The site on this DUF1508 domain-containing protein from Oceanospirillales posed a mixed chemical problem. Its strands offered nonpolar side chains, whose burial is generally favorable, while a neighboring loop carried glutamates, which give up their water only at a cost. A single nanobody (VHH) surface had to meet both.

Target sequence: MPFTFEISPAEQGLQHFRLLDGQGNTLILGGEYETKELTESVIQKVRVGSMMSQFIAKCATPDGGMFFVIKDESGTVLAKSELFENEMDFNNTLHKVRESACIAQISYS

Starting nanobody: QVQLQESGGGLVQPGGSLRLSCAASGTIDSLDNAGWYRQAPGKERELVASINGDGGTNYAESVEGRFTISRDNVKNTLYLQMNSLKPEDTAMYYCRDRIWYSWGQGTQVTVSS

The two are predicted to dock like this:
């Protein structure tokens, strides 16, 4: 199964998106948006940001957890990963996102 | 995560004005995609105003023309300027970060003669 951006309903009539791998696991989660069209525009920025290391920030929590975010040119956070406890899973997921987000198609649920 | 603290609520007469503030703090403290919601006693929480990363805004019909959402990226603070207040605007007002899915604890606005 190909990797896909899934747009789906969020709370209070909003929309959000996820990048899913071929098994349906969430690799990154976006924010909440008023419309499908706005959500699609943010996905396009995520595609671009995923290809450029300066738009990807690696973050750590005080407890030693790791996550990454994808930003736009203004520094606005567009999407975030789950929290990882080990570096191998972190690096593997980041690698998948960087290889797949630029070409992943949009689906709606 | 992001922690949000609202301020600026209070008691005001009809026709008056208030300015609400929401300060963000935490690991990543941007309020670029955020909104103000309100909840009156016995009612569901409803969107009042929102602002997205591009600076685009959206307002509930009941407040359009009277309320203005804005943000200060230097202070990491979201504002709601509320003019021409009506008794119907009485509610607890909440700030929402739409990237981190976070809520503040709320600030009470009461419009009463």
């Amino acid at each position: 199964m190909p990797f896909t951006f899934e747009i789906s309903p969020a709370e209070q009539g909003l929309q959000h998106f996820r990048l899913l791998d071929g098994q349906g696991n969430t690799l990154i989660l976006g924010g909440e948006y008023e419309t499908k069209e706005l959500t699609e525009s943010v996905i396009q920025k995520v595609r671009v940001g995923s290809m450029m290391s300066q738009f990807i920030a690696k973050c750590a929590t005080p407890d030693g957890g790791m996550f990454f975010v994808i930003k736009d040119e203004s520094g606005t956070v567009l999407a975030k990963s789950e929290l990882f406890e080990n570096e191998m899973d972190f690096n593997n997921t980041l690698h998948k996102v960087r290889e797949s987000a630029c070409i992943a198609q949009i689906s709606y649920s | 995560q992001v922690q949000l603290q609202e301020s600026g609520g209070g008691l005001v007469q009809p026709g008056g004005s208030l300015r609400l503030s929401c300060a963000a703090s935490g690991t990543i403290d941007s309020l670029d995609n955020a909104g103000w919601y309100r909840q009156a006693p016995g009612k569901e929480r409803e969107l009042v105003a929102s602002i997205n990363g591009d600076g685009g805004t959206n307002y509930a019909e009941s407040v359009e023309g009277r309320f203005t959402i804005s943000r200060d990226n230097v202070k990491n603070t979201l504002y709601l300027q509320m003019n021409s207040l009506k008794p119907e605007d009485t509610a607890m007002y909440y700030c929402r970060d739409r990237i981190w899915y976070s809520w503040g604890q709320g600030t009470q606005v009461t419009v009463s003669s």

All structures and mutational effects described here came from computation, and none was measured. Residues were numbered sequentially along each chain, not by an antibody scheme.

In the starting model, the nanobody's first binding loop, CDR1, laid Thr27 and Ile28 against target Phe67, as did Trp100 of CDR3. Arg96 and Arg98, also in CDR3, paired with target Glu32 and Glu34. Each mutant was made from the current lead, the best design so far, and compared with it.

## Mutant 1: positions 27 and 33

Phenylalanine in place of Thr27 and lysine in place of Asn33, both in CDR1, were predicted to be severely damaging. Thr27 had rested on target Phe67, and Asn33 had hydrogen-bonded to the backbone of target Glu32. The mutant could not be placed reliably on the target, and neither mutation could be blamed alone.

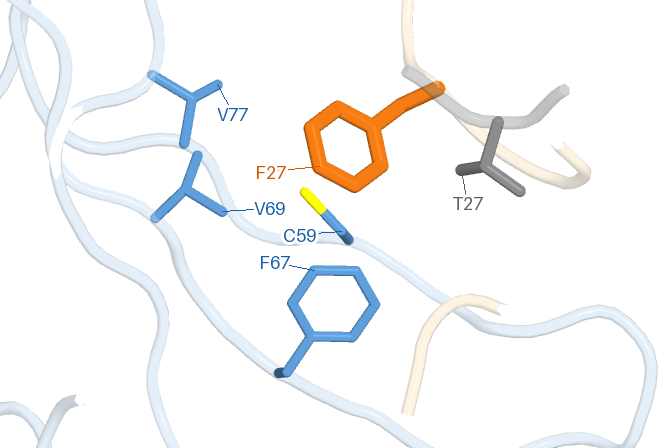
Phenylalanine (orange) in place of Thr27 (gray), with target Cys59, Phe67, Val69 and Val77 (blue). In every panel, a dashed line is a polar contact in that particular model; only those that persist from model to model count as bonds in the text.

## Mutant 2: position 99

Lysine in place of Ile99 in CDR3 was predicted to destabilize the complex greatly. Isoleucine had touched target Val77 and made a backbone hydrogen bond to target Lys80. No dependable binding geometry emerged, plausibly because a charge suited this nonpolar contact poorly.

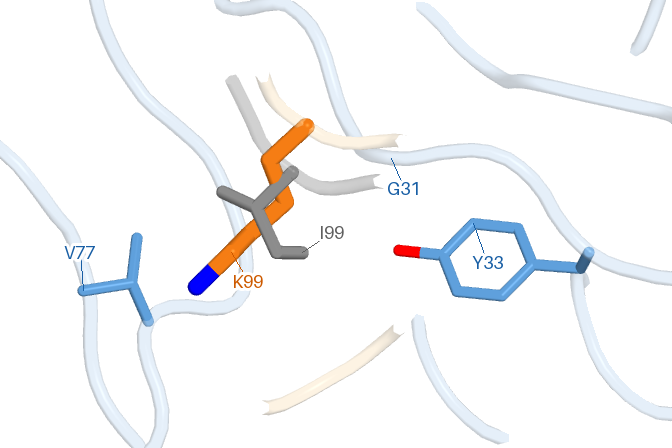
Lysine in place of Ile99, overlaid on the earlier pose, with target Gly31, Tyr33 and Val77.

## Mutant 3: position 99

Leucine in place of Ile99 was predicted to be advantageous. It kept the Val77 contact and the backbone hydrogen bond, and also packed against target Lys80. Moving the branch one carbon outward probably improved the fit while preserving nonpolar character. This mutant became the current lead.

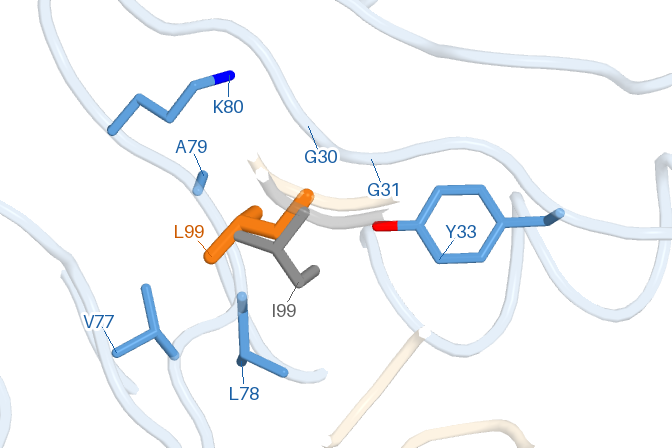
Leucine in place of Ile99, with target Gly30, Val77, Ala79 and Lys80.

## Mutant 4: positions 27 and 99

With leucine in place of Thr27 and tyrosine in place of Leu99, the complex was predicted to be strongly destabilized. The old side chains had met target Phe67 and the Val77–Lys80 stretch, respectively. Tyrosine may have been too bulky, but the model was unreliable and the mutations were not separated.

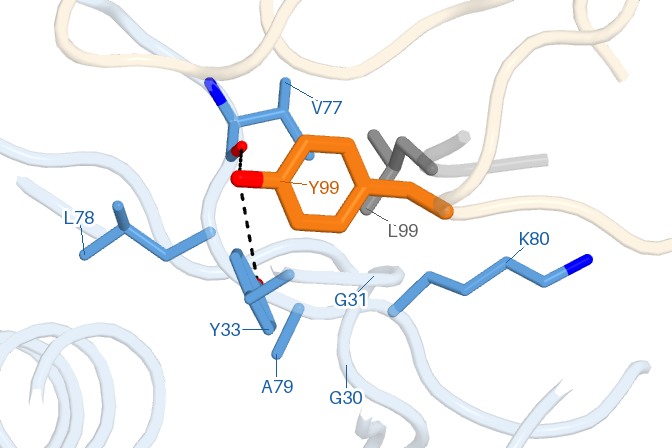
Tyrosine in place of Leu99, with target Gly30, Val77, Ala79 and Lys80.

## Mutant 5: position 32

Glutamate in place of Asp32 in CDR1 was predicted to be damaging. It still touched target Thr76 but lost the hydrogen bond that aspartate made there in the current lead, and binder Thr27 left target Phe67. Since the charge was unchanged, the added length was the likely cause.

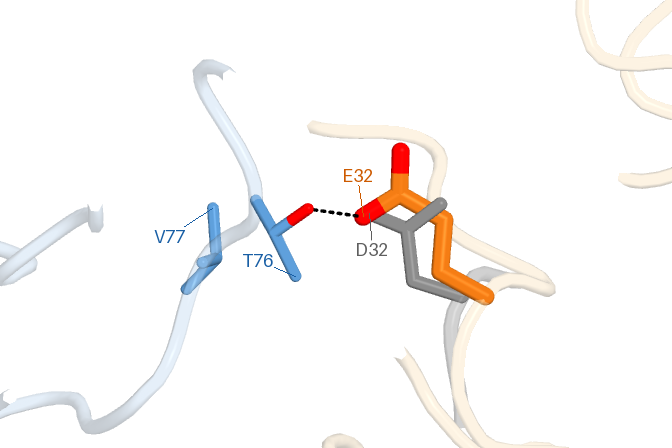
Glutamate in place of Asp32, with target Thr76 and Val77.

## Mutant 6: position 53

Tyrosine in place of Gly53 in CDR2 was predicted to be tolerated. Glycine had only grazed target Thr76, whereas the ring reached target Val42. The new contact brought no clear benefit, so glycine was kept.

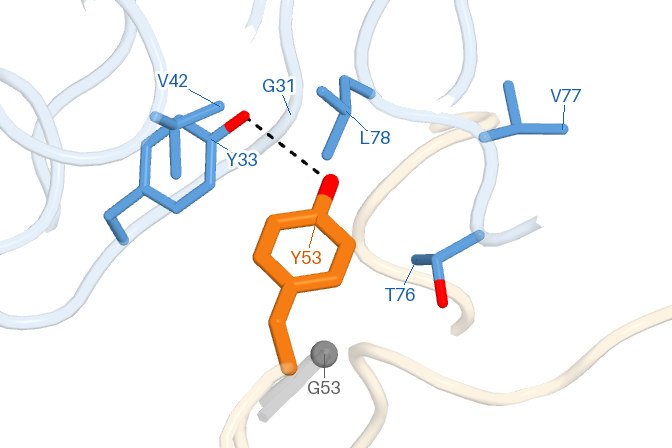
Tyrosine in place of Gly53, with target Tyr33, Val42 and Thr76.

## Mutant 7: positions 58 and 100

Histidine in place of Asn58 in CDR2 and phenylalanine in place of Trp100 in CDR3 were together predicted to stabilize the complex. Histidine packed against target Glu34, which asparagine had only brushed in the current lead, and phenylalanine preserved the contacts with target Phe67 and Lys80.

Elsewhere, binder Asp32 gained a hydrogen bond to the target Val77 backbone, while Leu99 stopped packing on target Lys80, among other shifts. Neither mutation could be credited alone, and both were carried forward.

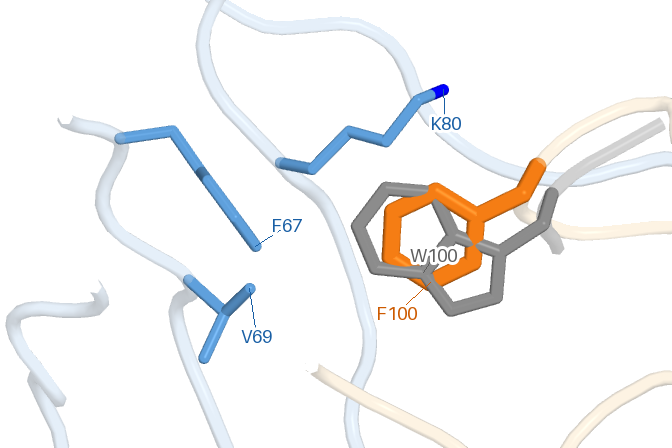
Phenylalanine in place of Trp100, with target Phe67, Val69 and Lys80.

## Mutant 8: position 96

Serine in place of Arg96 in CDR3 was predicted to be highly damaging. Arginine had formed a salt bridge with target Glu32, and without it no credible complex was modelled. A short, neutral serine presumably could neither reach the carboxylate nor offset its charge.

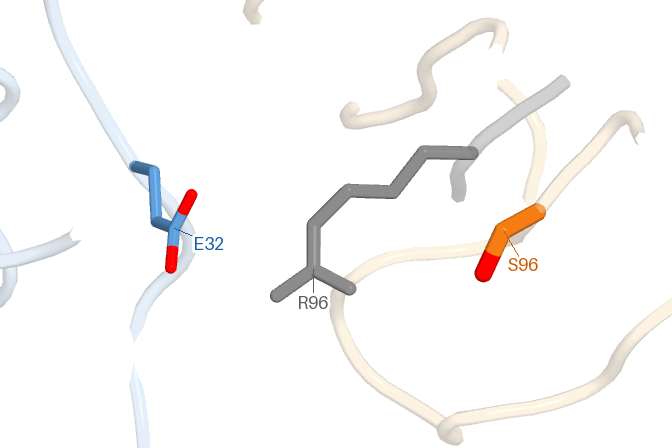
Serine in place of Arg96, with target Glu32.

## Mutant 9: positions 32 and 99

Serine in place of Asp32, combined with tyrosine in place of Leu99, was predicted to destabilize the complex severely. Asp32 had engaged target Thr76 and the Val77 backbone, and Leu99 had lain against Val77. As in mutant 4, the binding geometry became uncertain, casting suspicion on the shared tyrosine.

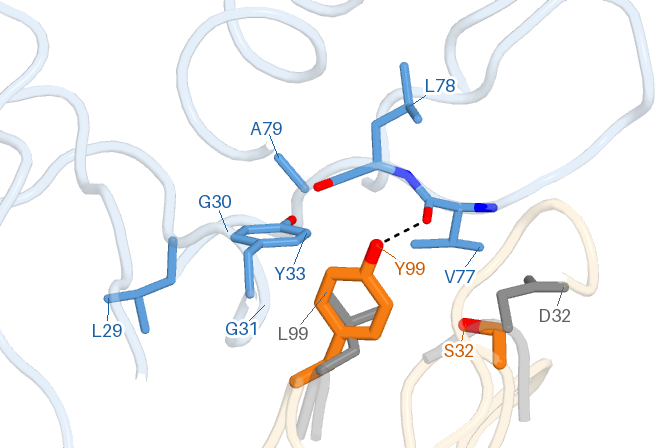
Tyrosine in place of Leu99 and serine in place of Asp32, with target Gly30, Tyr33, Val77 and Ala79.

## Mutant 10: position 101

Tryptophan in place of Tyr101 in CDR3 was predicted to be neutral. Tyrosine had hydrogen-bonded to target His16 and the Gly30 backbone and packed against target Leu29 and Glu32. Tryptophan merely skimmed His16 and Glu32, so the contacts did not explain the tolerance. The current lead was retained.

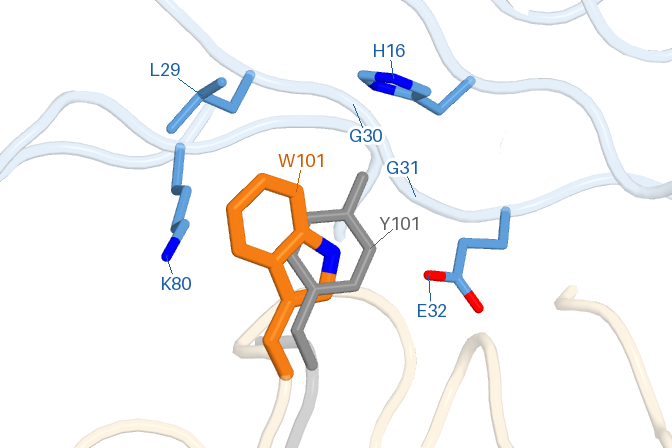
Tryptophan in place of Tyr101, with target His16, Leu29, Gly30 and Glu32.

## Mutant 11: position 101

Leucine in place of Tyr101 was predicted to be very damaging. Only the packing against target Glu32 survived. Lost hydrogen bonds could not be the whole reason, because tryptophan had lost them too. The position may have needed a longer side chain with some polar character.

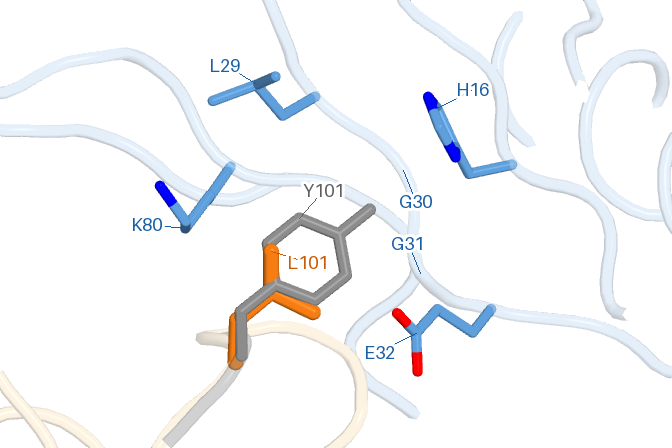
Leucine in place of Tyr101, with target His16, Leu29, Gly30 and Glu32.

## Mutant 12: positions 27 and 32

Histidine in place of Thr27 and threonine in place of Asp32 gave a large predicted destabilization. Histidine found no lasting replacement for the contact with target Phe67, and threonine scarcely reached target Thr76 and Val77. Binder Arg98 also lost its hydrogen bond to the target Glu32 backbone. CDR1 appeared to have loosened, through either mutation or both.

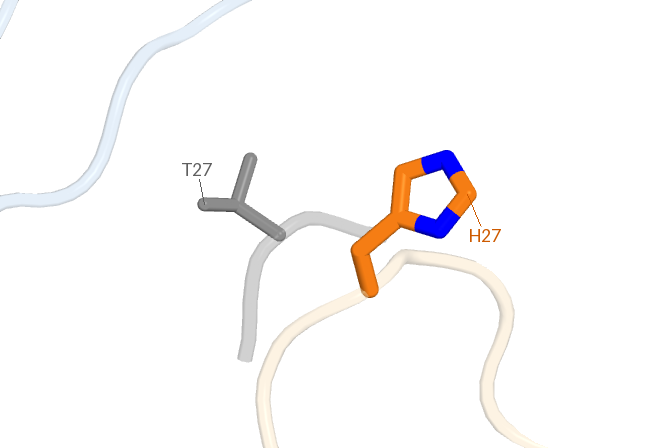
Histidine in place of Thr27, with the earlier binder overlaid on the new pose and no target residue near enough to draw.

## Mutant 13: position 32

Serine in place of Asp32, now alone, was predicted to be damaging. It kept the hydrogen bond to the target Val77 backbone but no longer packed against Thr76, and binder Gln1 lost contact with target Phe67. The penalty was smaller than in mutant 9, suggesting that tyrosine at position 99 had added to the harm there.

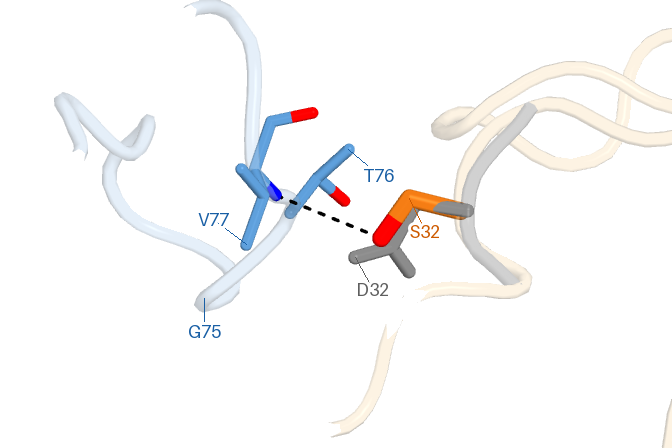
Serine in place of Asp32, with target Gly75, Thr76 and Val77.

## Mutant 14: position 101

Arginine in place of Tyr101 was predicted to stabilize the complex. It retained the packing against target Leu29 and Glu32, hydrogen-bonded to the target backbone at Gly30 and Gly31, and added a salt bridge to Glu32. The bond to target His16 disappeared, as did a backbone-to-backbone bond between binder Arg98 and target Glu32. A long side chain bringing positive charge to the acidic loop apparently outweighed those losses, and this mutant became the current lead.

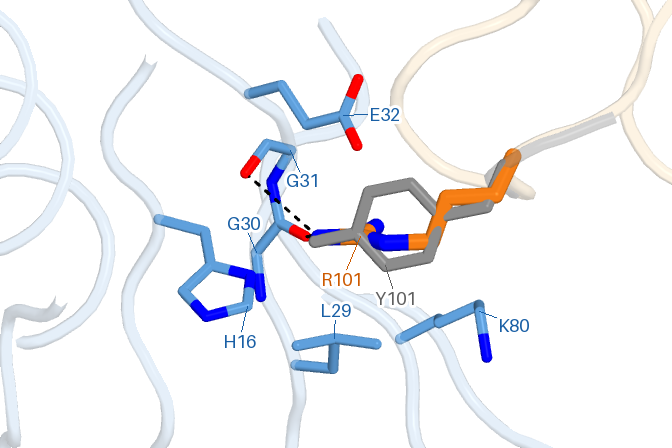
Arginine in place of Tyr101, with target His16, Leu29, Gly30, Gly31 and Glu32.

## Mutant 15: position 52

Aspartate in place of Asn52 in CDR2 was predicted to be damaging. It made fuller contact with target Leu38, and binder Asp54 gained a salt bridge to target Lys45. However, Asp54 also approached target Asp72, and binder Arg98 lost its hydrogen bond to the target Glu32 backbone. Repulsion and the lost bond may have outweighed the gains.

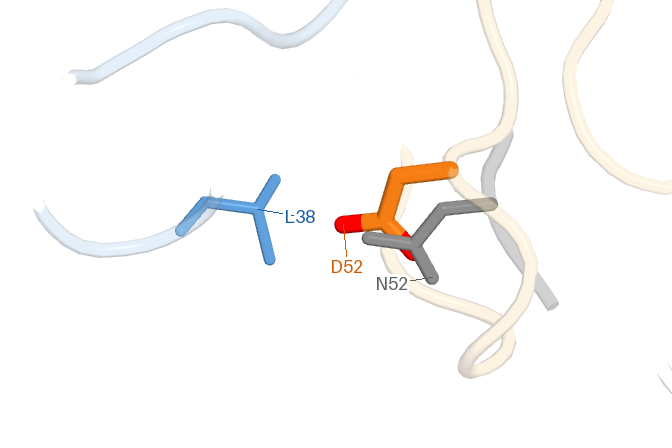
Aspartate in place of Asn52, with target Leu38.

## Mutant 16: position 98

With tyrosine in place of Arg98 in CDR3, the predicted complex was greatly destabilized. The ring still lay against target Leu14 and Glu32, but the salt bridge to Glu34 and the hydrogen bond to the Glu32 backbone were gone. Binder Asn33 and Ser50 also lost their hydrogen bonds to this loop. Packing alone seemed insufficient here.

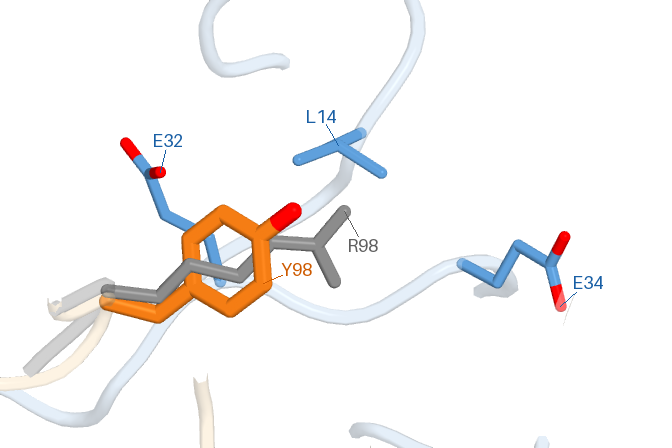
Tyrosine in place of Arg98, with target Leu14, Glu32 and Glu34.

## Mutant 17: position 50

Arginine in place of Ser50 in CDR2 was predicted to be severely damaging. Serine's hydrogen bond to target Glu34 became a salt bridge, but binder Arg98 lost both its own bridge to Glu34 and its contact with target Leu14. The new arginine probably displaced a better-placed one by competing for the same carboxylate.

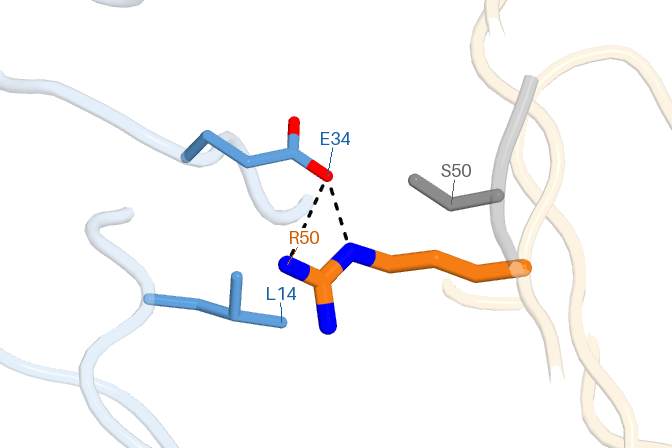
Arginine in place of Ser50, with target Leu14 and Glu34.

## What the predictions favored

The best design was mutant 14, which differed from the start by His58, Leu99, Phe100 and Arg101. Its interface was modelled with confidence, and its complex was predicted to be far more stable than the original.

Final nanobody: QVQLQESGGGLVQPGGSLRLSCAASGTIDSLDNAGWYRQAPGKERELVASINGDGGTHYAESVEGRFTISRDNVKNTLYLQMNSLKPEDTAMYYCRDRLFRSWGQGTQVTVSS

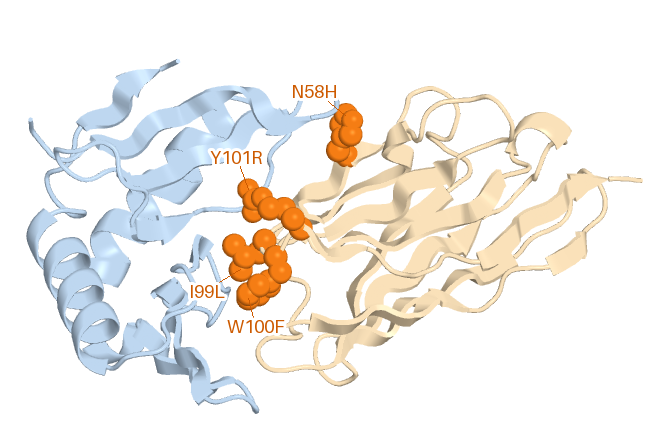
The final complex, with the target in pale blue, the binder in pale orange and the side chains that differ from the start as orange spheres.

At the target's acidic loop, the predictions favored precisely placed positive charge: binder Arg96 and Arg101 against Glu32, and Arg98 against Glu34, supported by a small, hydrogen-bonding Ser50. On the nonpolar surface they favored Leu99 beside target Val77 and Ala79, with Thr27, Ile28 and an aromatic residue at position 100 around target Phe67. His58 and Phe100 were shown to help only as a pair. Binder Asp32 suited target Thr76 and Val77 better than glutamate or serine did.

The predictions disfavored removing Arg96 or Arg98, adding a rival arginine at position 50, and placing aspartate at 52, leucine at 101, or lysine and probably tyrosine at 99. Overall, they rewarded side chains that matched the local charge and shape without taking a neighbor's salt bridge.